Mutating a nanobody against a PadR family transcriptional regulator

The target was a PadR family transcriptional regulator from the TACK group: MEESKALKRLKDKLTKENLWLYVIKELSERPMYAYQVKVSLREKYGINVATVTVYTVLYKMEREGLIVKVRSGDDKLYTPTERGLEQFKLGLDFIREVSEKLRGVS

The starting nanobody, numbered sequentially along its chain, was: EVQLVESGGGLVQPGGSLTLSCAASGFTFRRYAMAWYRQAPGKKRELVAAITVTGGTFYMDSVKGRFTISRDNAKNSVYLQMNSLRAEDTAVYYCARFGASPDEKESWGQGTLVTVSS

The two are predicted to dock like this:
Amino acid sequence: MEESKALKRLKDKLTKENLWLYVIKELSERPMYAYQVKVSLREKYGINVATVTVYTVLYKMEREGLIVKVRSGDDKLYTPTERGLEQFKLGLDFIREVSEKLRGVS
Amino acid sequence: EVQLVESGGGLVQPGGSLTLSCAASGFTFRRYAMAWYRQAPGKKRELVAAITVTGGTFYMDSVKGRFTISRDNAKNSVYLQMNSLRAEDTAVYYCARFGASPDEKESWGQGTLVTVSS
């Protein structure tokens, strides 16, 4: 019962290539340092990515206004903005819509 | 204009409790993450607790299990319930609002003094 390459590719596209969804979800539960985001991705979702990938994703999300930094000593916590939460909801709505259309539900 | 007004500080014995309040005005409160910082004499200001727009919380290690941050969006207020107070909790406590975008600076209240002394 091996999963196909196509299914594996879909899973990668919905996880590793769209980490912002999981990051917003985790930060909505509490503000986190970058290393805690990496740990949460691994522990809650089984998503293992390099540290540099996490920092790159956080940088891009901040530039898009999805998250902001909060100074904590010499380090920074991340927390979502209202825009980040709106985009997250729209992202989940889109995924649901695609699933419903492919199943034949309108 | 953004205003953050802290209250509830005072003198309390070790092991005691206090509730700090922060009344916010001049912005759409529910859209912003909030925090409490503190600064003891001769020390750097440190983050004590933070609360996201959805109510998720963060605490510094030394206050976990003793302090609780909360918010009431209907009252435009953020609170810090401080239990089992210790001498090292003595500080000026500041309410803070984080920016909602990279270009928006955080805002601070004037602070309220908490003194824990026998």

Nothing was tested at the bench, so all structures and effects on binding are a model's predictions.

Mutant 1. Ala33Lys/Ala50Val enlarged two small binder residues: Ala33 in CDR1, which grazed target Thr79, and Ala50 in CDR2, which grazed target Pro31. The pair scored below the parent, the best design so far, and was dropped. The model could not place this mutant on the target with confidence. Either site may have lacked room for a larger side chain, but their effects could not be separated.

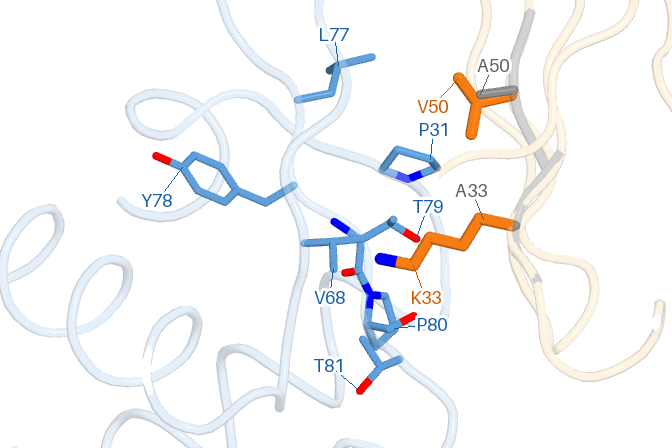
Ala33Lys/Ala50Val laid onto the parent's pose near target Pro31, Val68 and Leu77 to Thr81, with old side chains gray, new ones orange and target residues blue. Only one of the repeated predictions is pictured each time, with dashes for its possible hydrogen bonds; only those that persist from model to model count as bonds in the text.

Mutant 2. Val53Asp/Phe58His changed two CDR2 residues. Val53 had rested against target Leu85, and Phe58 against target Pro31, Tyr33 and Leu77. The combination was predicted to be damaging, and the parent stayed. No reliable pose emerged. Both mutations put more polar groups against largely nonpolar surfaces, which would probably offer little in return for stripping away their water.

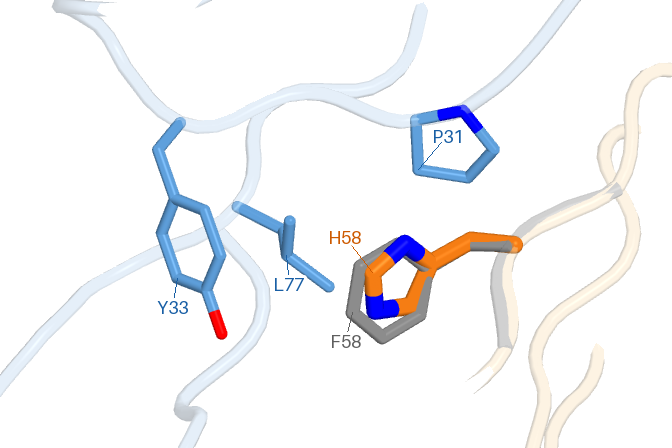
Phe58His laid onto the parent's pose, with target Pro31, Tyr33 and Leu77.

Mutant 3. Arg31Lys exchanged one positive residue for another in CDR1, where the arginine lay against target Glu82 and formed a salt bridge with it. The mutation was predicted to be tolerated, scoring about level with the parent, and was not adopted. Lysine kept both the packing and the salt bridge, which suggested that either positive group could serve this glutamate.

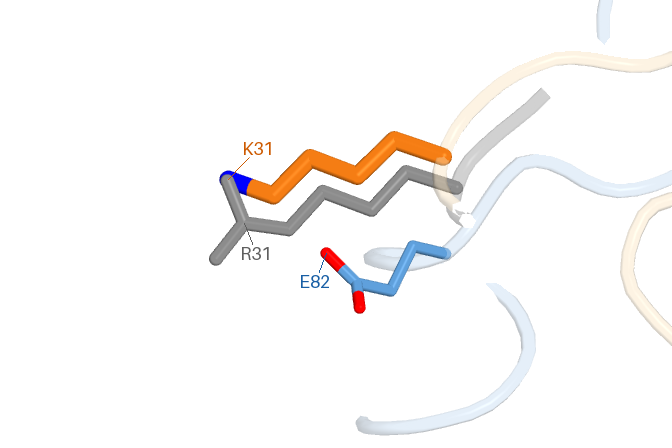
Arg31Lys beside target Glu82.

Mutant 4. In CDR3, Phe98Tyr/Gly99Val added a hydroxyl to the ring that contacted target Val70 and a branched side chain to the glycine that brushed target Val68. This mutant scored below the parent and was set aside. It gave no trustworthy pose from which to read contacts. The hydroxyl may have suited the nonpolar valine poorly, or the loop may have needed glycine's flexibility.

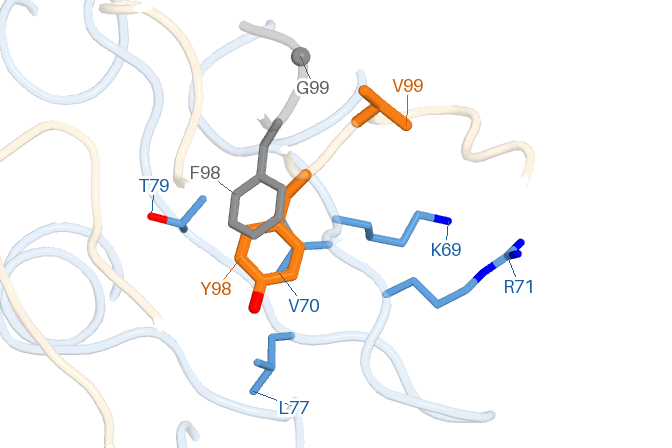
Phe98Tyr/Gly99Val with target Lys69, Val70, Arg71, Leu77 and Thr79.

Mutant 5. Asp103Tyr replaced a CDR3 aspartate that had no lasting contact with the target. The change was predicted to be advantageous, and this mutant became the parent. The tyrosine made no lasting contact either, so the contacts did not explain the gain.

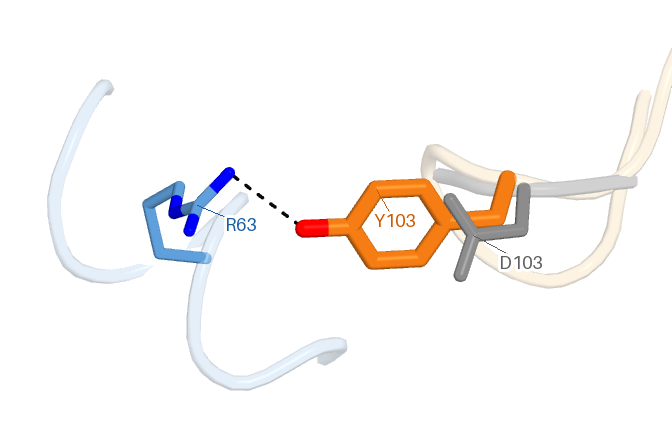
Asp103Tyr with target Arg63.

Mutant 6. Gly56Arg put a long, charged side chain on a CDR2 glycine that lightly touched target Ser28, Glu29, Arg30 and Pro31. It scored far below the parent and was discarded. The model found no convincing way to seat it. A glycine lying along a stretch of target like this may leave no space for a side chain, or may adopt a backbone shape that other residues resist.

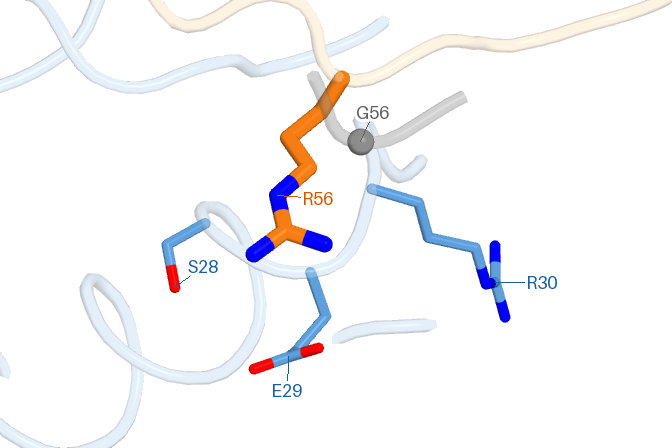
Gly56Arg beside target Ser28, Glu29 and Arg30.

Mutant 7. Phe98Ile swapped the CDR3 ring that leaned on target Val70 for a smaller, branched hydrocarbon. It scored above the parent and was carried forward along with Tyr103. Ile98 still packed against Val70. Since the partner was unchanged and the contact remained nonpolar, a better match of shape was the likely advantage.

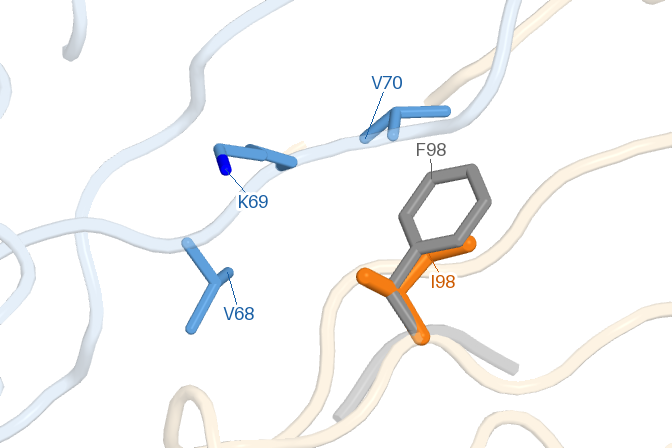
Phe98Ile with target Val68, Lys69 and Val70.

Mutant 8. Arg31Lys/Pro102Gln revisited the CDR1 arginine paired with target Glu82 and replaced a CDR3 proline that sat against target Glu62. Together they were predicted to be advantageous, and both entered the parent. Lys31 preserved the salt bridge, while Gln102 contacted target Arg63 as well as Glu62. Because Arg31Lys alone had made little difference in an earlier parent, the glutamine probably supplied the gain, perhaps through its longer reach along this charged part of a target helix.

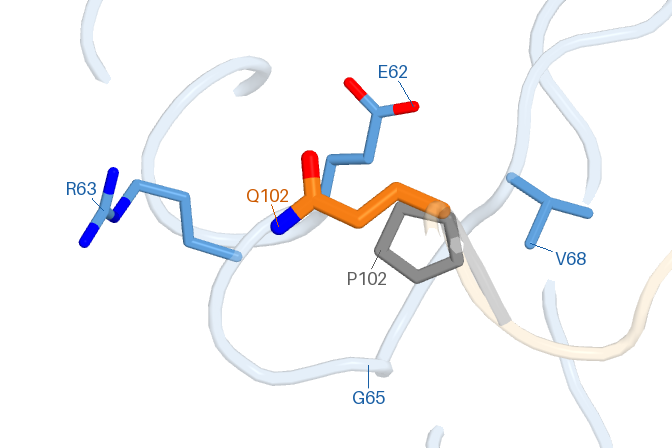
Pro102Gln with target Glu62, Arg63, Gly65 and Val68.

Mutant 9. Gly56Trp placed a bulky aromatic group at the CDR2 glycine that skirted target Ser28 to Pro31. The prediction was that it would be severely damaging, and the glycine stayed. Trp56 packed against target Glu29, but binder Lys31 lost its salt bridge to target Glu82. Arginine and tryptophan differ greatly in chemistry, so their shared result pointed to bulk or backbone shape as the problem. No small replacement was tried.

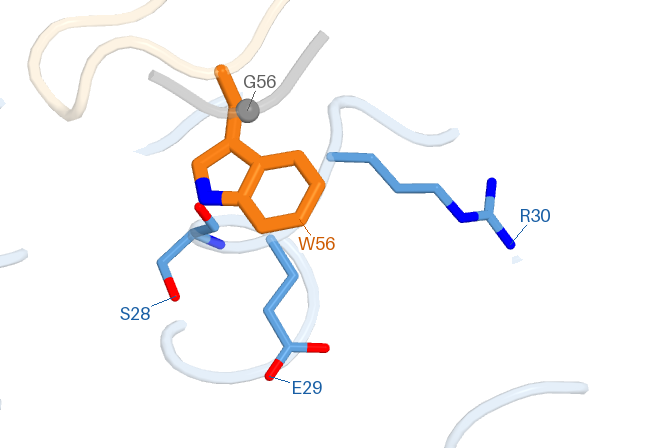
Gly56Trp beside target Ser28, Glu29 and Arg30.

Mutant 10. Val53Asn substituted a polar amide for the CDR2 valine that contacted target Leu85. This mutant scored far below the parent and was not kept. Asn53 only skimmed target Pro80, Thr81, Glu82 and Leu85. Elsewhere, a salt bridge from binder Arg30 to target Glu82 disappeared, as did the contact between binder Gln102 and target Arg63. Nonpolar packing at Leu85 therefore seemed to steady the wider interface, in keeping with the earlier mutant containing Val53Asp.

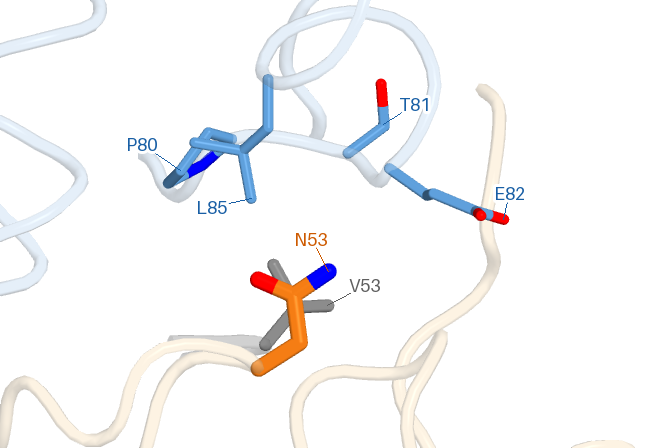
Val53Asn with target Pro80, Thr81, Glu82 and Leu85.

Mutant 11. Ala100Ser/Ser101Asn altered two CDR3 residues with only glancing contacts, Ala100 to target Gly65, Val68 and Thr81, and Ser101 to Val68. The pair was predicted to be tolerated, with no clear gain, so the parent was retained. Ser100 still brushed Val68 and Thr81, and Asn101 brushed Val68. Binder Gln102 lost its contact with target Arg63 at no evident cost, a sign that this contact was dispensable.

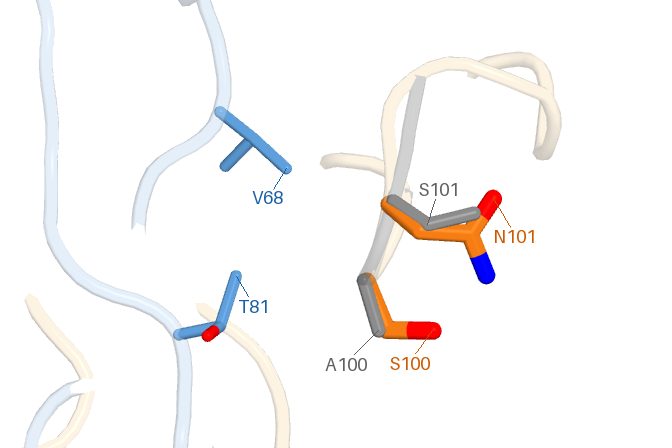
Ala100Ser/Ser101Asn with target Val68 and Thr81.

Mutant 12. Gly99Asn added a side chain to the CDR3 glycine that just reached target Val68. It was predicted to be highly damaging and was rejected. Asn99 had the same faint contact, but binder Arg30 lost its salt bridge to target Glu82, and binder Gln102 came away from target Glu62 and Arg63. These indirect losses suggested that glycine allowed a loop shape on which other contacts depended, which would also fit the mutant containing Gly99Val.

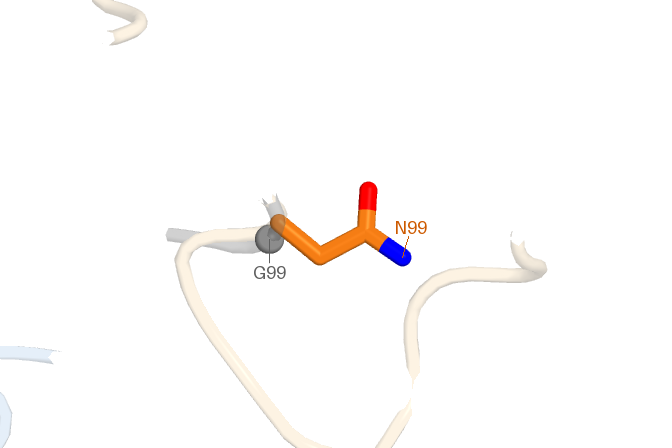
Gly99Asn, with no target residue near enough to be drawn.

Mutant 13. Ala33Gln/Ser101Ile enlarged the CDR1 alanine that grazed target Thr79 and the CDR3 serine that grazed target Val68. The result scored far below the parent, and neither mutation was kept. Its position on the target was uncertain. Position 101 had accepted asparagine, whereas both mutants that enlarged Ala33 fared poorly, so crowding at 33 was plausible, although no mutant tested it alone.

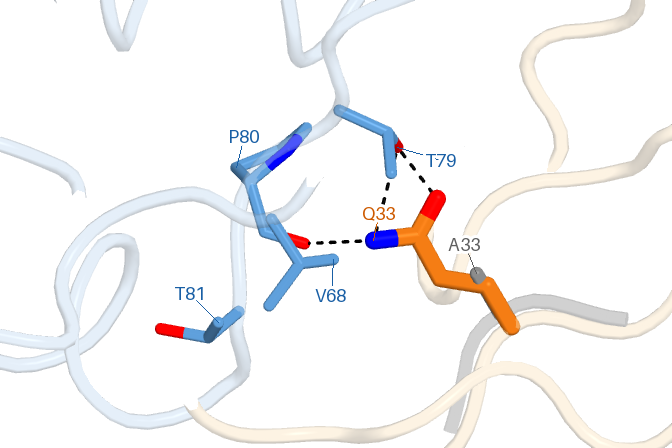
Ala33Gln with target Val68, Thr79, Pro80 and Thr81.

Mutant 14. Ala50Phe introduced a large ring at the CDR2 alanine that lightly met target Pro31. This was predicted to be strongly damaging, and the alanine remained. Phe50 packed against target Pro31, Val70 and Thr79, but binder Val53 lost its hold on target Leu85. The ring may have acted as a wedge, making contacts of its own while displacing a more valuable one.

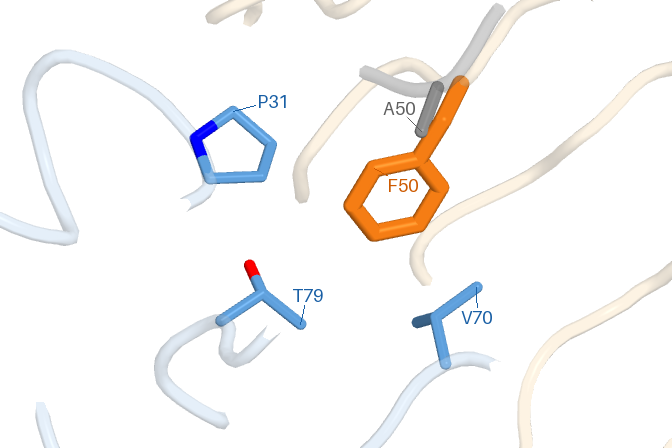
Ala50Phe with target Pro31, Val70 and Thr79.

Mutant 15. Ile98Asp/Gln102Lys brought charges into CDR3, where Ile98 had contacted target Val70 and Gln102 had contacted target Glu62 and Arg63. The mutant scored far below the parent and went no further. No dependable pose was obtained. Burying a carboxylate against valine was a likely cost, though the lysine could also have been repelled by Arg63.

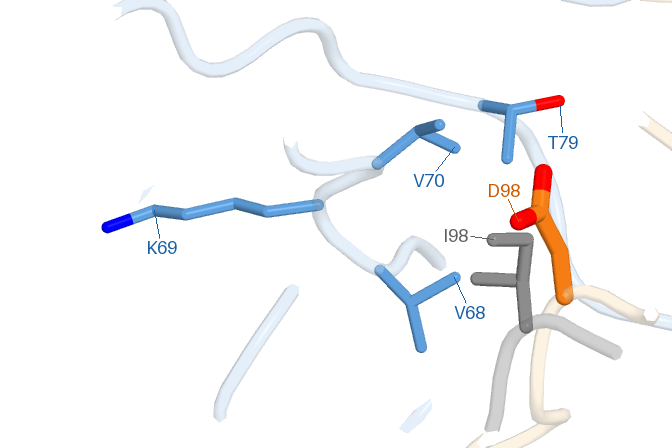
Ile98Asp with target Val68, Lys69, Val70 and Thr79.

Mutant 16. Val53Ile/Thr54Pro changed CDR2 neighbors that both lay against target Leu85, with Thr54 also hydrogen bonding to the backbone of target Ser28. The pair scored above the parent and was adopted. Ile53 packed against target Thr81, Glu82 and Leu85, while Pro54 gave up the hydrogen bond and rested on Ser28 and Leu85. Binder Thr52 regained a hydrogen bond to the Ser28 backbone that it had made in the starting design, and binder Gln102 lost contact with target Arg63. Broader packing by isoleucine, stiffening of the loop by proline, or both may have helped.

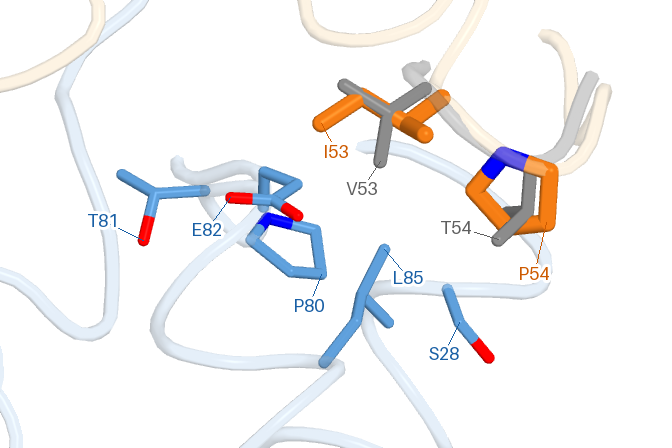
Val53Ile/Thr54Pro with target Ser28, Pro80, Thr81, Glu82 and Leu85.

The best design overall carried Arg31Lys/Val53Ile/Thr54Pro/Phe98Ile/Pro102Gln/Asp103Tyr. It scored far above the starting nanobody, and its interface was predicted with confidence.

Its sequence was: EVQLVESGGGLVQPGGSLTLSCAASGFTFRKYAMAWYRQAPGKKRELVAAITIPGGTFYMDSVKGRFTISRDNAKNSVYLQMNSLRAEDTAVYYCARIGASQYEKESWGQGTLVTVSS

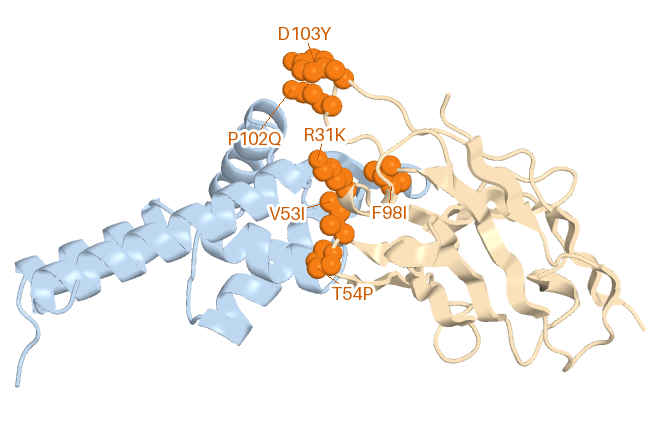
The whole final complex, with the target pale blue, the binder pale orange and side chains that differ from the start as orange spheres.

Against this target, the predictions favored nonpolar side chains of moderate size at existing contacts: isoleucine at binder position 98 against target Val70, and isoleucine at 53 together with proline at 54 around target Leu85. Binder Phe58 covered target Pro31 and Leu77, and framework Leu47 met target Val70 and Ser72.

Polar contacts completed the modelled interface. Binder position 31 accepted arginine or lysine beside target Glu82, although the final model showed packing there without a salt bridge, and binder Gln102 lay against target Glu62. Binder Thr52 and Tyr37 hydrogen bonded to the backbones of target Ser28 and Arg71, respectively, and binder Glu106 formed a salt bridge with Arg71, but no mutant probed these residues. Binder Tyr103 was favored for reasons the contacts did not reveal.

The predictions argued against polar replacements at binder position 53, and less directly at 58 and 98, where they came only in double mutants. They also favored keeping the binder's Ala50, Gly56, Gly99 and probably Ala33 small. These residues hardly touched the target, yet every mutant that enlarged one scored below its parent, even when the new side chain made contacts of its own.